# Reshaping a helical minibinder against ribosomal protein uS17

The binder covers a stretch of β-strands and loops on uS17, a small ribosomal subunit protein, here from the Patescibacteria group. This surface is rich in lysine and arginine, interspersed with valine and tyrosine. The 88-residue binder meets it with helices 1 and 3.

Target sequence: MTTTNSSKRTDVRRSLIGTVTSNAMAKTIVVRVERMVQHPKYGKTYMVSKKYKAHDAEGKARLGDVVEIQETRPLSADKRWRYIKTITENK

Starting binder: DEEDKAFRYVNEAFDRVERIIELIREGEDDPDSDDEIIRLLRNLLRELEEQMRDADPENRAELRMLYNVARDLLEYMEERRRRRREQQ

Predicted structure:
């Protein structure tokens, strides 16, 4: 089914993979996603990270899990992502 | 709360580093941009030092990584500005 119904952004939502660093909030996890930054001249690379709040409605993600999160409509000021699945369980 | 503030600042600092890298690239042909970029880097480094002082160990490690990137960028920009001033 190849129906194009919008002139806006594509309906492909961005996904990120990261490690759960907090699940203390109700239905909310914090996921750390590592990214590489490269020095514009010297080519040196740096591993830096950002943290994302994601909605986990069923409470499936556990601390230390490697999870996939996907972009969604903003659920709050800092929550624009939702839990999709666990890729690697912690232990 | 305090964890939320640190969380937000780390992400904002990351975005500033990425934007500064874009400005460095865009300014390769624009020597007048060097002073502004250097000012942005110096401000970012000062803020990162302040934020690291009160940060918990995990956030401090993230902020330190960004600090190292910003420091290396500043060193490059100061050299670039010096060379361009000598060429005029």
């Amino acid at each position: 089914m190849t129906t194009t119904n919008s002139s806006k952004r594509t309906d492909v939502r961005r996904s990120l993979i990261g490690t759960v660093t907090s699940n203390a909030m109700a239905k909310t996890i914090v996921v750390r996603v590592e990214r590489m930054v490269q020095h514009p001249k010297y080519g040196k690379t740096y591993m830096v990270s950002k943290k994302y709040k994601a909605h986990d409605a069923e409470g499936k993600a556990r601390l230390g899990d490697v999870v996939e999160i996907q972009e969604t409509r903003p659920l709050s000021a800092d929550k624009r992502w939702r839990y999709i699945k666990t890729i690697t369980e912690n232990k | 709360d305090e964890e939320d503030k640190a969380f937000r600042y780390v992400n904002e600092a990351f975005d500033r580093v990425e934007r500064i890298i874009e400005l460095i690239r865009e300014g390769e042909d624009d020597p007048d941009s060097d002073d502004e970029i250097i000012r942005l880097l110096r401000n970012l480094l000062r803020e990162l030092e302040e934020q690291m002082r009160d940060a918990d160990p995990e956030n401090r490690a993230e902020l330190r990584m960004l600090y190292n990137v910003a420091r290396d960028l500043l060193e490059y920009m100061e050299e670039r500005r010096r060379r361009r001033r000598e060429q005029q």

All structures and changes in binding described here are predictions, not measurements. Each variant is made from, and compared with, the best design so far, called the parent sequence.

## 1. M65V

Binding after M65V is predicted to be better than that of the parent sequence. In helix 3, methionine only grazes the target's M47 and V48, whereas valine packs against V48. A compact, branched side chain probably fits this hydrophobic spot better than a long, flexible one. V65 is carried forward.

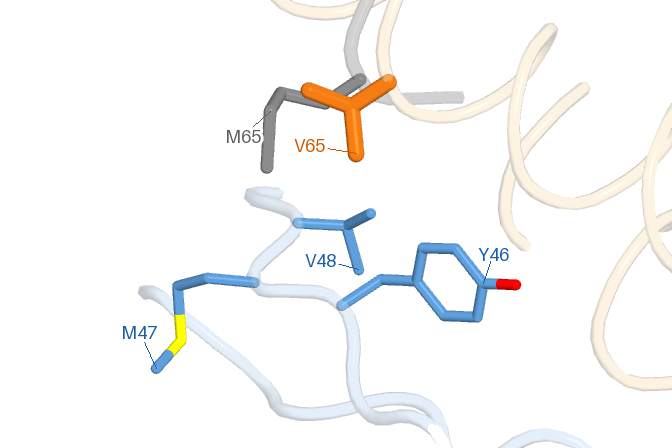
M65V beside target Y46, M47 and V48, with the old side chain gray, the new one orange and target residues blue. These views use one predicted model apiece and draw its polar contacts as dashes; a bond that most other predictions lack is treated as absent in the text.

## 2. V69A

For V69A, the computed outcome is about level with the parent sequence. Alanine, like valine, rests on the target's Y46, but the binder shifts position. Its F7, N11 and A69-distant F14 make new contacts with target K50, Y52 and M36, respectively. Meanwhile, binder D4 loses its salt bridge to K53, F7 leaves V30, and N11 loses its hydrogen bond to the K51 backbone. These gains and losses may cancel, and V69 stays.

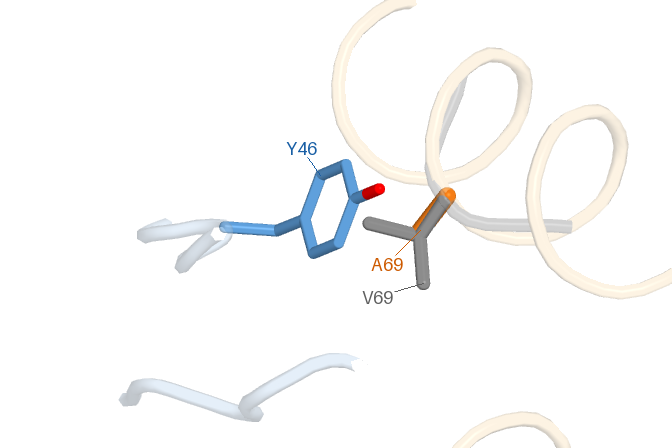
V69A near target Y46, with the old binder overlaid on the new pose.

## 3. E62M

The E62M mutation enhances predicted affinity. Glutamate in helix 3 hydrogen-bonds to the target's S49, while methionine packs against R32, S49, K50 and K51. Arginine and lysine have hydrocarbon stems beneath their charged tips, which plausibly suit a flexible nonpolar partner. Binder E58 also gains packing and a hydrogen bond with target T21, and N59 hydrogen-bonds to K51, although F14 loses touch with V37. M62 is kept.

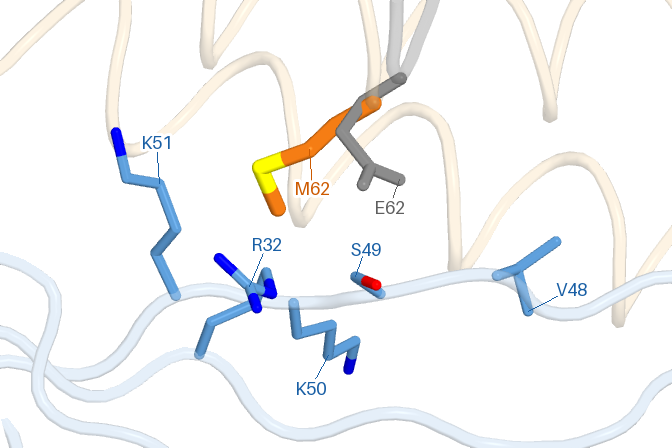
E62M among target R32, V48, S49, K50 and K51.

## 4. V69A

With M62 now present, modelled binding after V69A is worse than that of the parent sequence. Alanine again touches the target's Y46, but this time no new contacts appear elsewhere. The smaller side chain presumably covers less of the ring, a cost that the earlier shift may have masked. Valine remains.

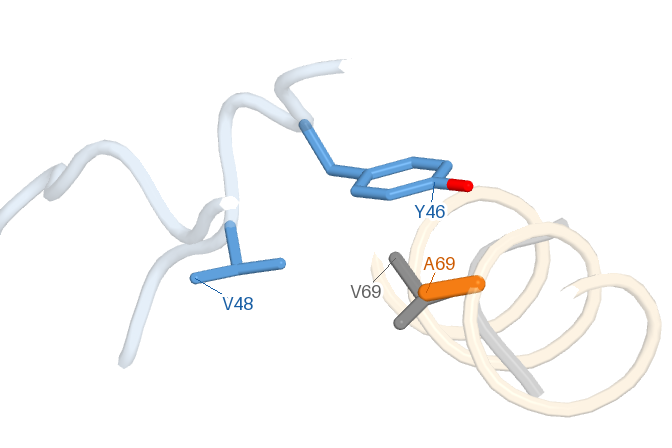
V69A beside target Y46 and V48.

## 5. D72N

The computed effect of D72N on binding is strongly negative. Aspartate in helix 3 forms a salt bridge with the target's K44, and both packs against and hydrogen-bonds to Y46. With asparagine, the complex cannot be modelled reliably. Since the two side chains are nearly the same size, the lost charge is the likely cause.

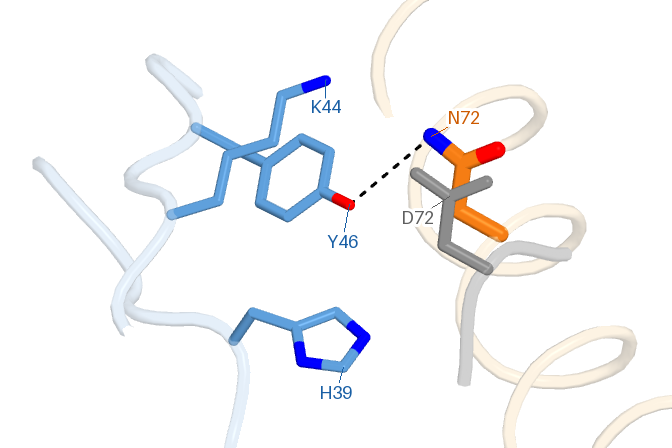
D72N near target H39, K44 and Y46.

## 6. D72E

The D72E mutation reduces predicted affinity. Glutamate preserves the salt bridge to target K44 and the packing and hydrogen bond with Y46, so the contacts alone do not explain the decline. Its extra methylene may make the same geometry harder to hold. D72 stays.

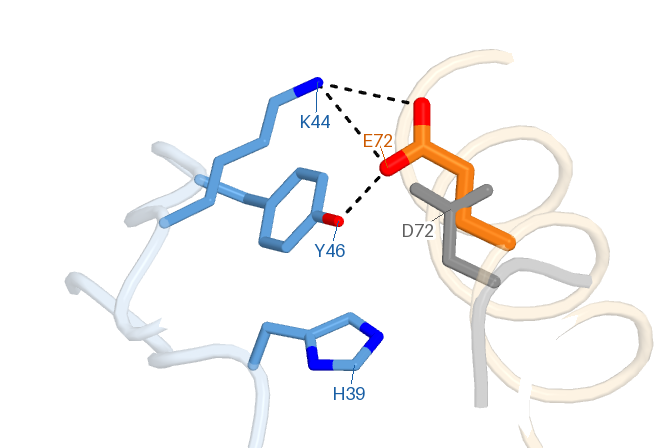
D72E near target H39, K44 and Y46.

## 7. E58K

Binding after E58K is expected to be far worse than that of the parent sequence. This helix 3 glutamate pairs with the target's K51, and packs against and hydrogen-bonds to T21. The lysine variant yields no dependable arrangement of the two proteins. A positive charge here would probably be repelled by target K51 and nearby R32.

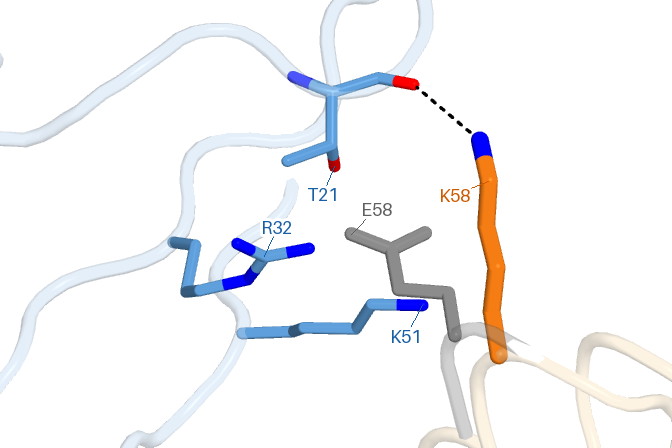
E58K near target T21, R32 and K51.

## 8. D72W

For D72W, the computed outcome falls far below the parent sequence, and the binder's placement becomes uncertain. Tryptophan cannot reproduce aspartate's salt bridge with target K44, and its bulk may crowd Y46. Both neutral replacements fare much worse than the parent sequence, suggesting that charge matters most here, with length a further constraint.

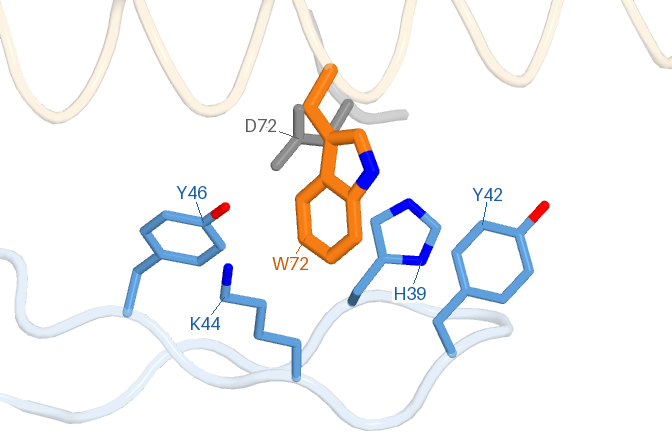
D72W near target H39, Y42, K44 and Y46.

## 9. M62W

The M62W mutation sharply reduces predicted affinity, leaving no trustworthy model of the complex. Methionine can bend to fit among the target's R32, S49, K50 and K51, which a broad, rigid indole probably cannot. M62 remains.

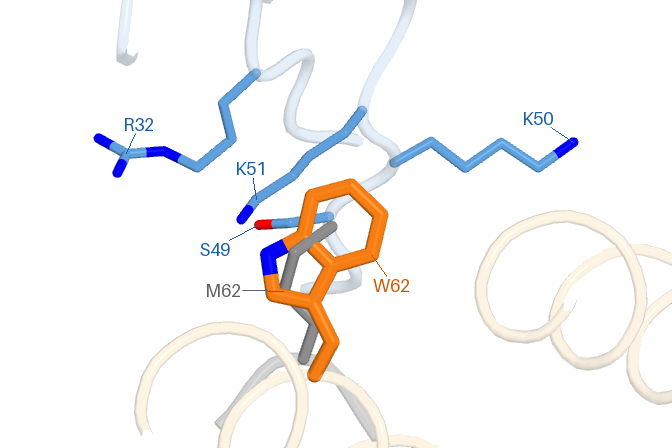
M62W among target R32, S49, K50 and K51.

## 10. F7Q

Predicted binding after F7Q is worse than that of the parent sequence. The helix 1 phenylalanine lies against the target's V30, K51, Y52 and K53, whereas glutamine reaches only K51. Binder E58 also loses its hydrogen bond to target T21. A polar amide seems a poor substitute for a ring that covers this patch, and F7 stays.

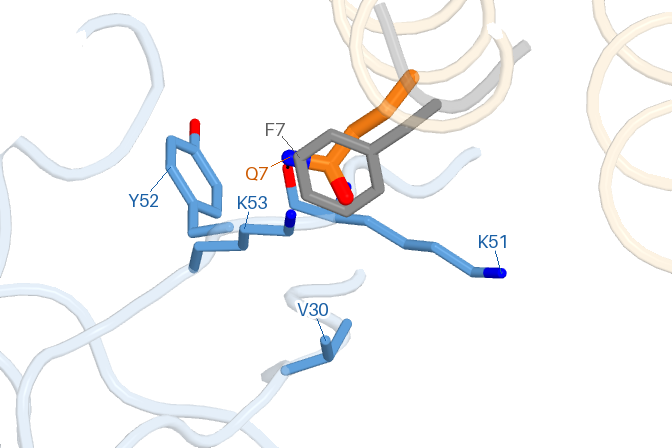
F7Q beside target V30, K51, Y52 and K53.

## 11. V65W

The computed result for V65W is strongly unfavorable. Valine packs on the target's V48, but with tryptophan the binder finds no convincing placement. Together with the methionine comparison, this suggests that position 65 suits a small hydrophobic side chain.

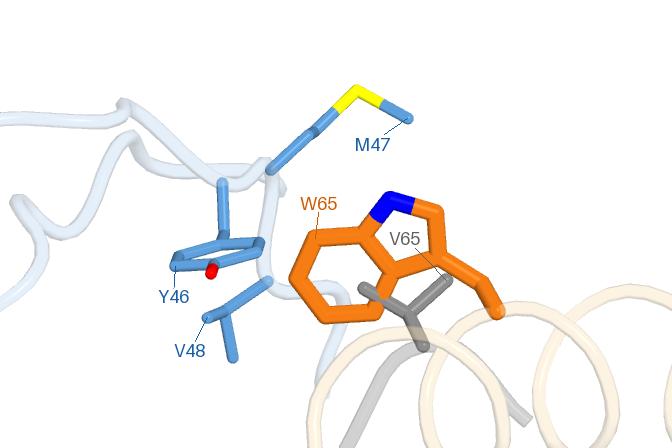
V65W beside target Y46, M47 and V48.

## 12. L73N

The L73N mutation greatly reduces expected affinity. Leucine in helix 3 packs against the target's H39 and P40, where a strand runs into a loop. The asparagine variant cannot be positioned with confidence, plausibly because a short, polar side chain gives these rings little nonpolar surface to rest on. L73 is retained.

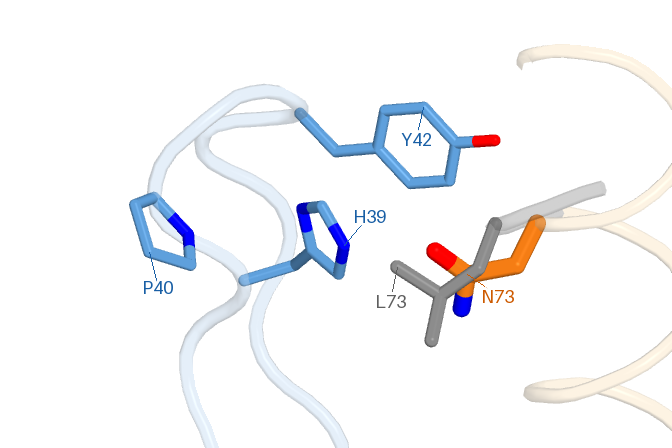
L73N near target H39, P40 and Y42.

## 13. F14A

Modelled binding after F14A is better than that of the parent sequence. Phenylalanine in helix 1 contacts the target's R35, V48, S49 and K50, while alanine touches only K50. Binder E18 gains packing against target V37. The contacts do not fully explain the improvement, though removing the ring may relieve crowding and let the helix settle. A14 is carried forward.

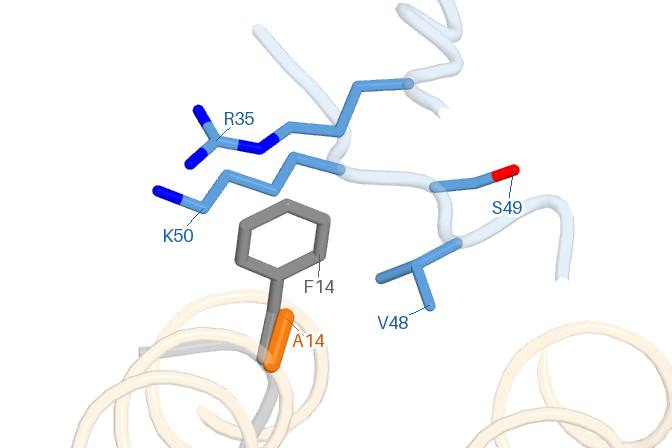
F14A beside target R35, V48, S49 and K50.

## 14. I21W

For I21W, computed binding is far poorer than for the parent sequence. Isoleucine in helix 1 rests on the target's P40, and tryptophan extends that contact to V37, Q38 and H39. However, binder E18, I24 and L73 lose their packing on V37, P40 and H39, respectively, and binder R71 comes close to the like-charged target K44. The large ring appears to gain its contacts by displacing its neighbors, so I21 stays.

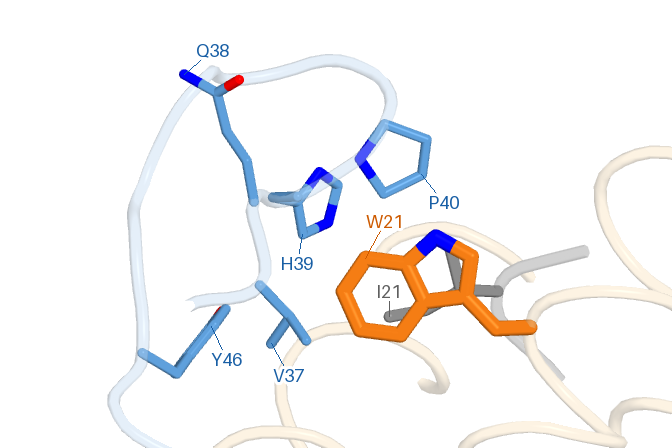
I21W near target V37, Q38, H39, P40 and Y46.

## 15. E22R

The E22R mutation is roughly neutral for predicted affinity. Neither side chain at this helix 1 position makes lasting contact with the target, which probably explains why even a charge reversal is tolerated. The parent sequence keeps E22.

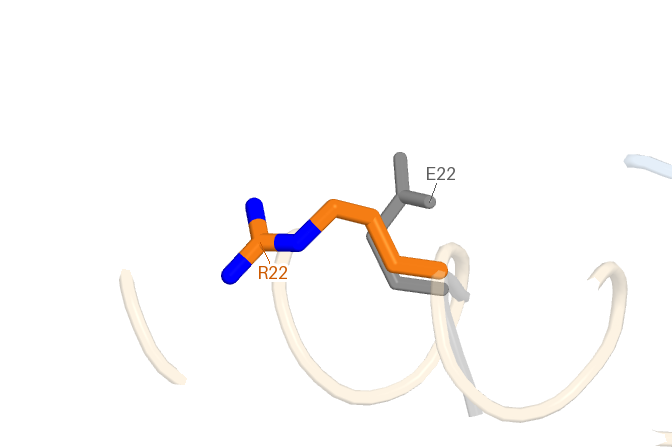
E22R, with no target residue close enough to be drawn.

## 16. D4E

Predicted binding after D4E is on par with that of the parent sequence. Both acids, near the start of helix 1, pair with the target's K53 and lie close to its like-charged D78. Binder R25 gains contact with target P40, without a clear benefit. Length seems less critical here than at position 72, and D4 remains.

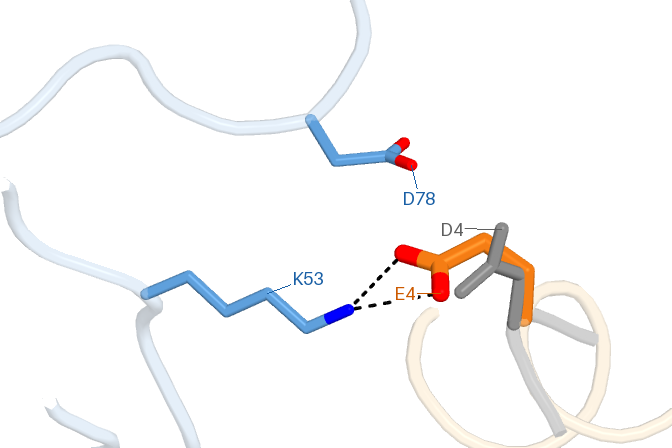
D4E beside target K53 and D78.

## 17. M62E

The computed effect of reverting M62 to glutamate is negative. Methionine's packing across target R32, S49, K50 and K51 shrinks to contact with S49 alone. Binder E18 and V65 also lose their packing on target V37 and V48. This supports the inference that nonpolar packing serves this site better than an acid, despite the positive charges nearby. M62 stays.

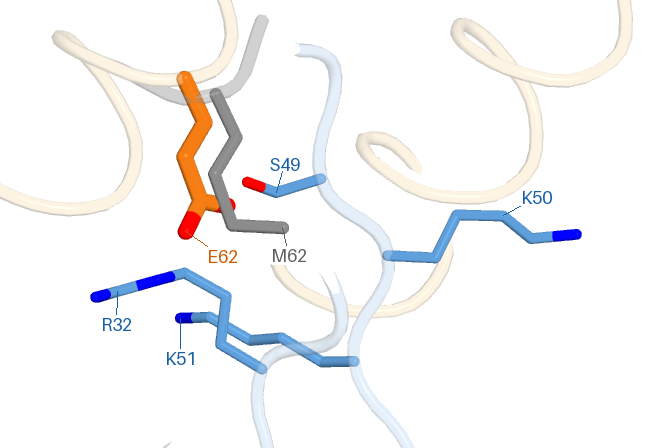
M62E among target R32, S49, K50 and K51.

## What the target wants from a binder

The best design combines F14A, E62M and M65V. Its interface is modelled with confidence, and it is predicted to bind far better than the starting binder.

Final binder: DEEDKAFRYVNEAADRVERIIELIREGEDDPDSDDEIIRLLRNLLRELEEQMRDADPENRAMLRVLYNVARDLLEYMEERRRRRREQQ

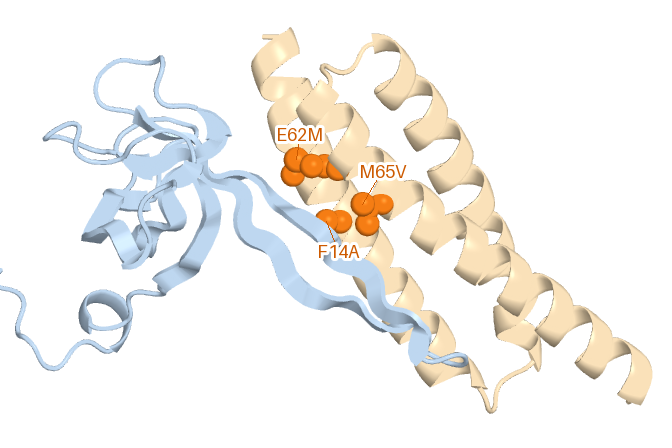
The final complex, with the target pale blue, the binder pale orange and side chains that differ from the start as orange spheres.

The predictions favor nonpolar side chains sized to their sites. On helix 3, these are flexible M62 against the target's R32 and S49 to K51, compact V65 on V48, V69 on Y46, and L73 on H39 and P40. On helix 1, they favor an aromatic F7 over target V30 and K51 to K53, a small residue at 14, and isoleucine over tryptophan at 21.

They also favor well-placed acids, particularly binder E58 by target R32 and K51, and the short D72 by K44 and Y46. Position 4 accepts either acid. Binder R8, D15 and E18 form further salt bridges with target D78, K50 and R35, though their importance is untested.

The changes to avoid, by these predictions, are tryptophan at binder positions 21, 62, 65 or 72, loss of the negative charge at 72 or its reversal at 58, and polar replacements at 7, 62 or 73. On this surface, how well a side chain fits appears to matter more than how much of the target it touches.